Engineer: A tryptophan sits among the helices of our site on FliS, the bacterial flagellar secretion chaperone.

The target sequence is: MSAAYMNQYFENQVNTASPEQLLIMLYNGAIRFVGEAEEAMANKKIAYRGERISKAIAILSELSATLDHEIGGEIAANLESLYDYMIRTLLAANVQDDASKLVEVREMLSGMRDTWLDAIDKVRSEQAAEASESVAKKFEAAPAGYRPLAVAL

The starting minibinder, 64 residues long, is: MTEEERLMRAVRRIQAEIERLRREVDAADGADRERLDLRLTRRSLGAWTIFLLFYVYMQAKRAQ

Predicted starting complex, target first:
């Protein structure tokens, strides 16, 4: 049922989000499920813990399955290995009743999400700077009394 | 071939594949359309993931 659940989740998010927003939303979902598993473990709710871990694993599996290895090559293989590690660690956390493994995965996911957010922000900033630069070049070609500056606007 | 040229080639290939999938979605209906739309979404997610990963890699190399 995990694959059917993930397909439903993707269908709902696709209609409302760009691909980069969807990536962050999936990471946030996995982080939330792992955090709920931590809470379930602390409260000895074993069945709920397992269900939350299964949902986190389903997200990680989907992230891994979407990687384009033909284009990504070694970099994609490295990310796949990282997702595989997190999946194995979540399984071990459940079998061993080990909260520290849940914390490890949640912290890894949070760090990766922050890296993606920083990259997205930088890409957007570069696109905005390129747009401003293009306008400035157009004004340079015209007789100049005025030049748009990103700072001036 | 420079790293930027490799990225640009990857971007163009991804865009062409996404456009092809969009046309397949547009031509389909019912359950086939839903399946193809999910496939399009998954390919778009995978493509953006690789683009961002490559961007992060290039930024790390430039800092060295």
């Amino acid at each position: 049922m995990s694959a059917a659940y993930m397909n439903q989740y993707f269908e709902n998010q696709v209609n409302t989000a760009s691909p980069e927003q969807l990536l962050i939303m999936l990471y946030n979902g996995a982080i939330r499920f792992v955090g709920e598993a931590e809470e379930a473990m602390a409260n000895k709710k074993i069945a709920y813990r397992g269900e939350r871990i299964s949902k986190a694993i389903a997200i990680l599996s989907e992230l891994s399955a979407t990687l384009d290895h033909e284009i990504g090559g070694e970099i994609a293989a490295n990310l796949e290995s990282l997702y595989d590690y997190m999946i194995r660690t979540l399984l071990a956390a459940n079998v061993q009743d080990d909260a520290s493994k849940l914390v490890e995965v949640r912290e890894m996911l949070s760090g990766m999400r922050d890296t993606w957010l920083d990259a997205i922000d930088k890409v957007r900033s570069e696109q905005a700077a390129e747009a401003s630069e293009s306008v400035a070049k157009k004004f340079e070609a015209a007789p100049a009394g005025y030049r748009p500056l990103a700072v001036a606007l | 071939m420079t790293e930027e040229e490799r990225l640009m080639r990857a971007v163009r290939r991804i865009q062409a594949e996404i456009e092809r999938l969009r046309r397949e979605v547009d031509a389909a209906d019912g359950a086939d359309r839903e399946r193809l739309d999910l496939r399009l979404t998954r390919r778009s997610l995978g493509a953006w993931t690789i683009f961002l990963l490559f961007y992060v890699y290039m930024q790390a190399k430039r800092a060295q």

Analyst: That is the target's Trp116. The binder's second helix makes most of the contacts, while its first passes the target's Glu70 and Ile71. All structures and outcomes here are computed rather than measured. Each step is compared with the reference, the best design so far.

Engineer: Does Gly46→Lys in the binder's second helix leave binding unchanged?

Analyst: No, predicted binding goes down. Glycine grazes the target's Thr66, and with lysine the binder has no reliable placement. There is probably too little room for a long side chain.

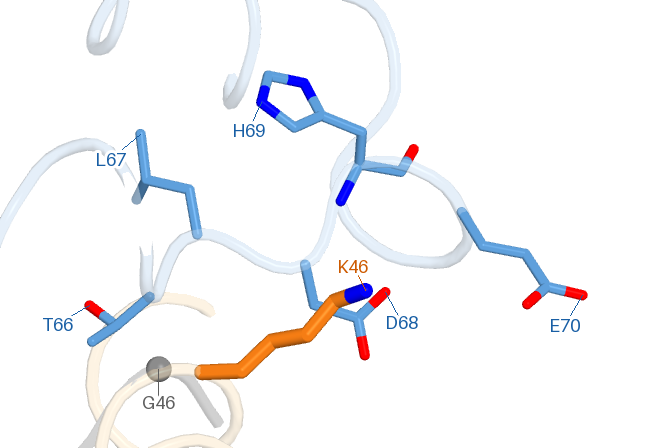
Gly46→Lys overlaid on the earlier pose, with the old residue gray, the new one orange and target residues Thr66 to Glu70 blue. Each close-up shows one of several predicted models, with close polar atoms joined by dashes; the discussion ignores those that don't recur across predictions.

Engineer: Does Val11→Tyr, in the first helix, push affinity up or down?

Analyst: Up, in the prediction. Valine has no consistent contact, whereas the longer tyrosine reaches the target's Gln127 with a hydrogen bond, which may explain the gain. This becomes the reference.

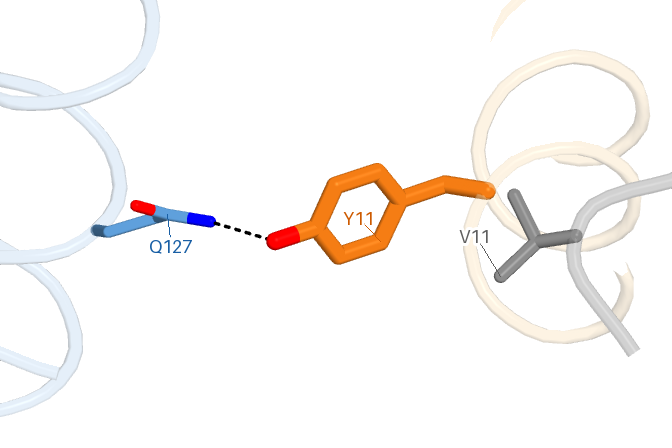
Val11→Tyr beside the target's Gln127.

Engineer: So if I introduce Val56→Lys, does binding go down?

Analyst: Yes, it is predicted to drop sharply. Valine, late in the second helix, rests against the target's Thr115, while the lysine variant's pose is uncertain. A long, charged side chain likely suits this compact contact poorly.

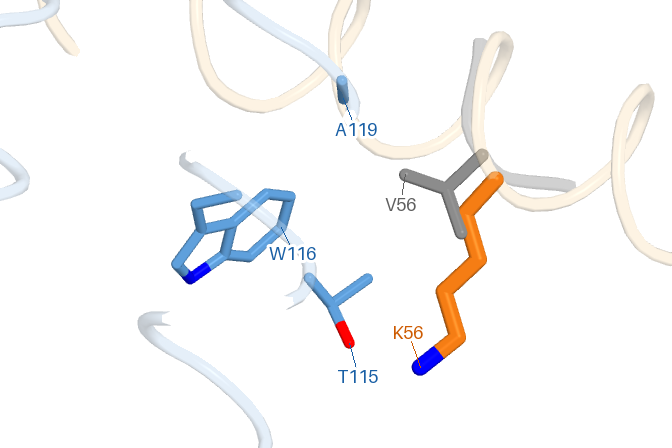
Val56→Lys overlaid on the earlier pose, near the target's Thr115, Trp116 and Ala119.

Engineer: For Ala47→Glu, which way does binding move?

Analyst: Downward: modelled binding deteriorates. This second-helix alanine has no regular partner, yet glutamate leaves the complex poorly defined. Repulsion from the target's nearby Asp68 is one possible cause.

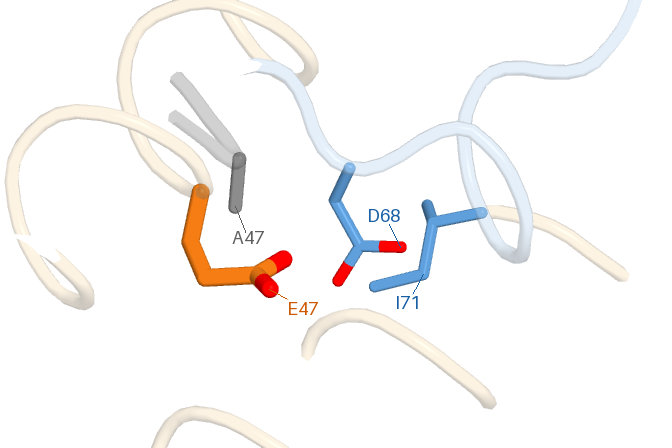
Ala47→Glu near the target's Asp68 and Ile71.

Engineer: Is Arg13→Tyr, in the first helix, harmful or helpful?

Analyst: Very harmful, the prediction suggests. In the reference, arginine only brushes the target's Ile71, and tyrosine yields no dependable pose. So light a contact doesn't explain the drop, though losing positive charge near the target's Glu70 might.

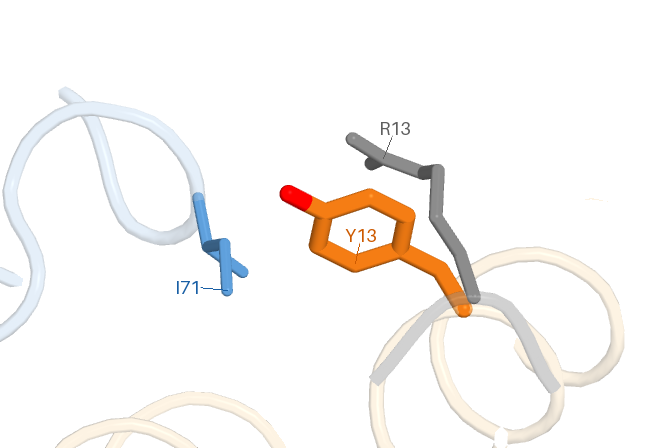
Arg13→Tyr beside the target's Ile71.

Engineer: Does Leu53→Phe leave binding as it is?

Analyst: No, computed binding falls. From the second helix, leucine nestles against the target's Ile75, Leu79 and Trp116. Phenylalanine is also hydrophobic, but gives no trustworthy placement, perhaps because its rigid ring crowds them.

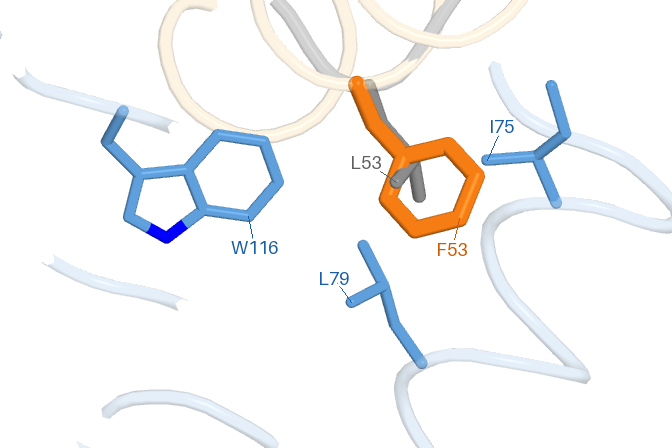
Leu53→Phe among the target's Ile75, Leu79 and Trp116.

Engineer: I'd welcome your opinion on whether Arg42→Ala raises or lowers affinity.

Analyst: It lowers predicted affinity greatly. This second-helix arginine forms a salt bridge with the target's Glu62 and lies against Thr66. Alanine has neither the charge nor the reach, and the pose becomes doubtful.

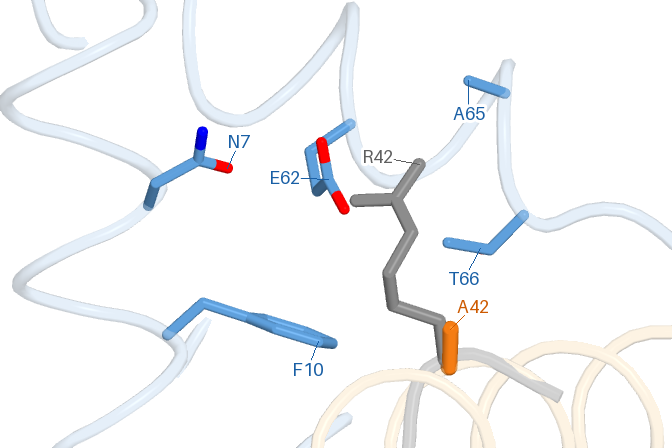
Arg42→Ala overlaid on the earlier pose, near the target's Phe10, Glu62 and Thr66.

Engineer: If I introduce Leu53→Trp, does binding go down?

Analyst: Yes, it is expected to drop. Leucine's fit against the target's Ile75, Leu79 and Trp116 gives way to an unsettled complex. As with phenylalanine, excess bulk seems the likely cause.

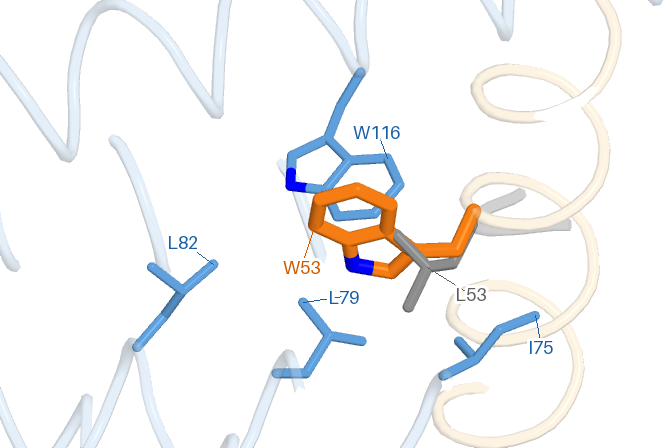
Leu53→Trp among the target's Ile75, Leu79, Leu82 and Trp116.

Engineer: For Ile14→Lys, in the first helix, what is the direction of any change?

Analyst: Upward: predicted binding improves. Isoleucine skims the target's Ile71, while lysine packs against it and forms salt bridges with Asp68 and Glu70. The pose shifts too: binder Leu7 meets target Ile71, while binder Ser44 and Phe54 lose target Pro19 and Gly72, respectively. Charge pairing plausibly drives the gain, and Lys14 joins the reference.

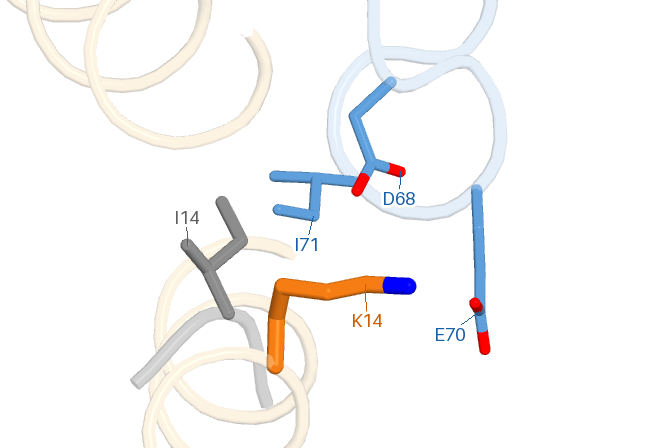
Ile14→Lys with the old binder overlaid on the new pose, near the target's Asp68, Glu70 and Ile71.

Engineer: Is Leu53→Ala harmful or helpful?

Analyst: Helpful, by the prediction. Of leucine's target partners, Ile75, Leu79 and Trp116, alanine retains only the tryptophan. Lost contacts don't explain a gain, but since both aromatics fare worse, a small residue may let the helix sit more comfortably. Ala53 is carried forward.

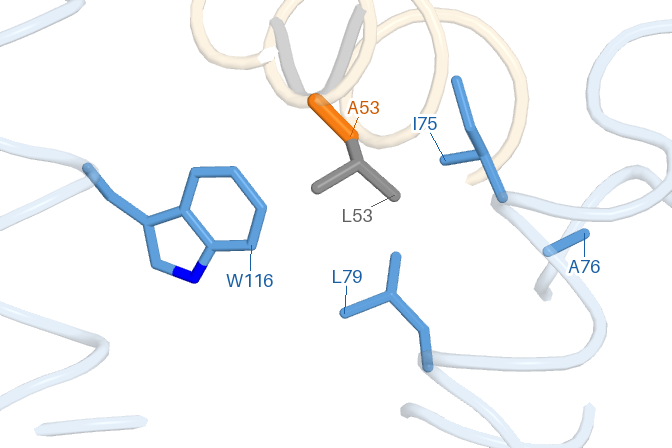
Leu53→Ala near the target's Ile75, Ala76, Leu79 and Trp116.

Engineer: Does Arg42→Val leave binding unchanged?

Analyst: No, modelled binding falls steeply. Valine cannot replace arginine's salt bridge to the target's Glu62, and no convincing pose emerges. Together with alanine, it suggests this position needs length and positive charge.

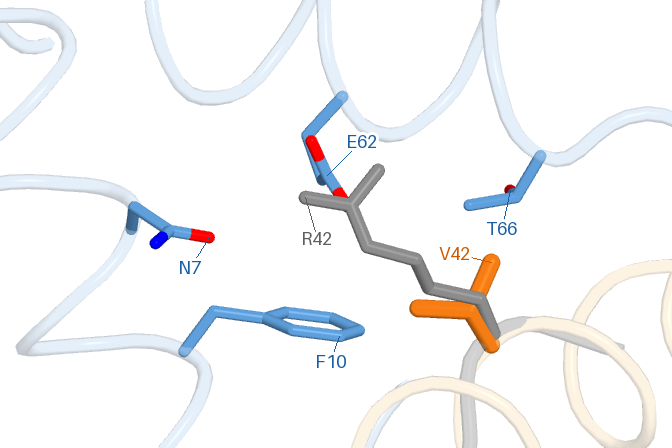
Arg42→Val overlaid on the earlier pose, near the target's Asn7, Phe10, Glu62 and Thr66.

Engineer: Would Thr49→Leu, midway along the second helix, push affinity up or down?

Analyst: Down, as computed. Threonine lightly touches the target's Leu23, Leu67, Leu79 and Trp116, and leucine presses against those same residues. The fuller packing doesn't account for the loss, unless it crowds the site.

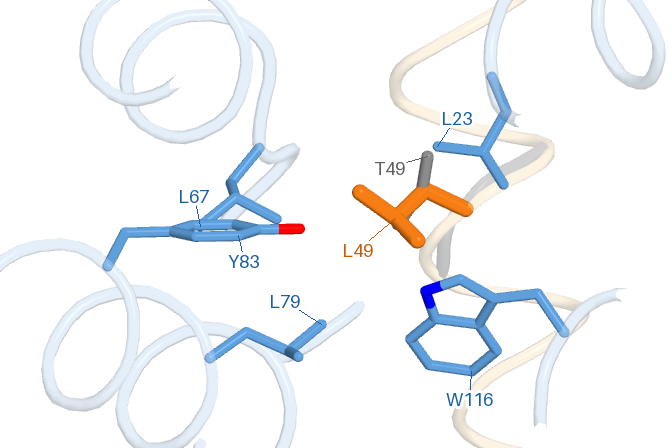
Thr49→Leu among the target's Leu23, Leu67, Leu79, Tyr83 and Trp116.

Engineer: If I introduce Arg62→Trp near the binder's C-terminus, does binding go down?

Analyst: Yes, predicted binding drops. Neither side chain touches the target consistently. Elsewhere, binder Ala10 gains contact with target Ile71, while binder Lys14 loses its salt bridge to target Glu70, so the effect may be indirect.

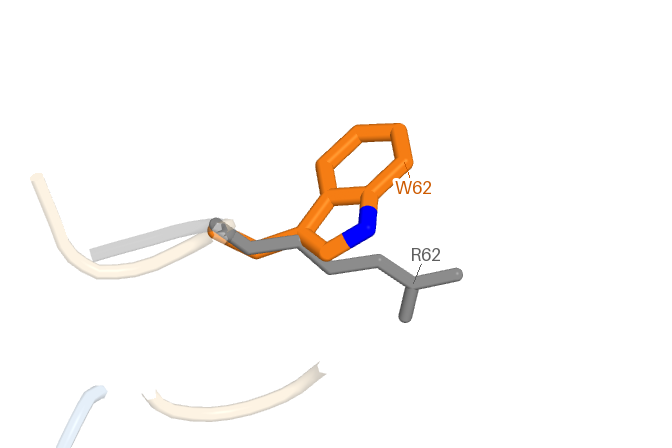
Arg62→Trp with the old binder overlaid on the new pose and no target residue close enough to draw.

Engineer: For Trp48→Thr, in the second helix, which way does binding go?

Analyst: Upward: computed binding improves. Both residues lie against the target's Pro19 and Glu20, and with threonine, binder Ser44 regains its contact with that proline. Less bulk may let the helix settle there. The reference takes this substitution.

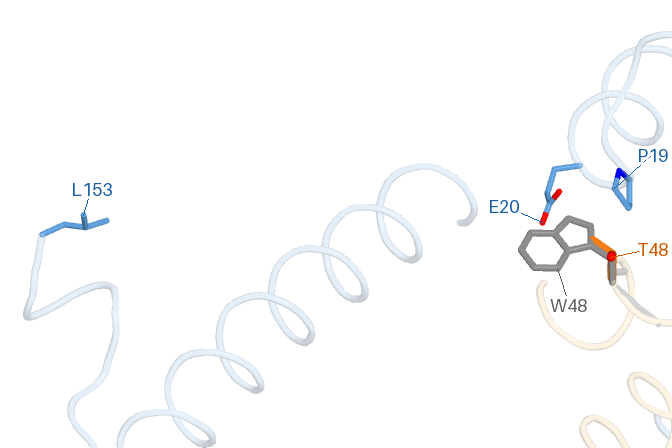
Trp48→Thr near the target's Pro19, Glu20 and Leu153.

Engineer: Is Phe51→Tyr, a turn further along, harmful or helpful?

Analyst: Neither, apparently: predicted binding is about the same. Either ring rests on the target's Val123, and the hydroxyl seems to add nothing. The reference keeps phenylalanine.

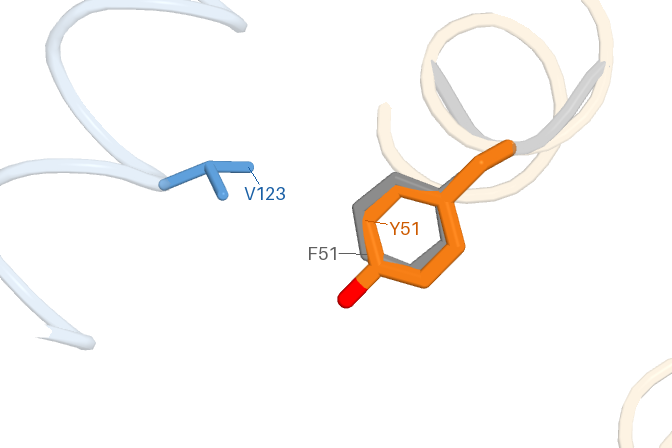
Phe51→Tyr beside the target's Val123.

Engineer: Does Leu7→Phe, early in the first helix, leave binding unchanged?

Analyst: No, modelled binding goes up. Leucine sits against the target's Ile71, whereas phenylalanine only grazes it, so the contacts leave this gain unexplained. Phe7 enters the reference.

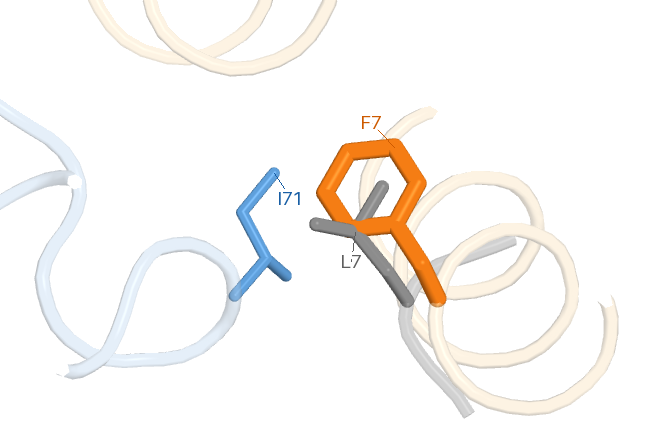
Leu7→Phe beside the target's Ile71.

Engineer: Which design ranks best overall?

Analyst: The one carrying Leu7→Phe/Val11→Tyr/Ile14→Lys/Trp48→Thr/Leu53→Ala. It is predicted to bind far better than the start, with a confidently modelled interface.

Its sequence is: MTEEERFMRAYRRKQAEIERLRREVDAADGADRERLDLRLTRRSLGATTIFLAFYVYMQAKRAQ

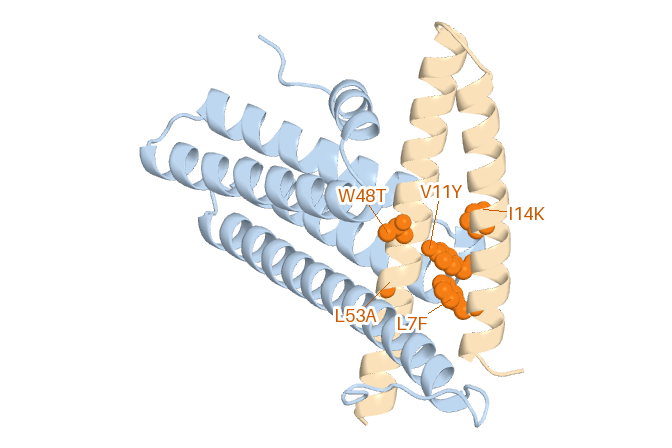
The final complex, with the target pale blue, the binder pale orange and side chains that differ from the start as orange spheres.

Engineer: So what does this target want from a binder?

Analyst: The predictions favor a largely hydrophobic helix face supported by long, positive side chains. Binder Arg42 pairs with target Glu62, and binder Lys14 with target Asp68 and Glu70.

Along that face, binder Leu38, Thr41 and Leu45 cover the target's Phe10, while binder Ile50, Phe54 and Tyr57 line the target from Ile71 to Ala76. Binder Leu52 meets target Trp116, and binder Tyr55 hydrogen-bonds to target Glu126. None of those binder positions is varied here, so their best side chains remain open.

Among the varied binder positions, the predictions prefer small residues at 46, 47 and 53, threonine at 48 and 49, and valine at 56, and accept phenylalanine or tyrosine at 51. They also favor Phe7 and Tyr11, though neither makes a firm contact in the final complex. They argue against removing the binder's arginines at 13, 42 or 62, placing lysine at 46 or 56 or glutamate at 47, and adding bulk at 49 or 53, beside the target's Trp116.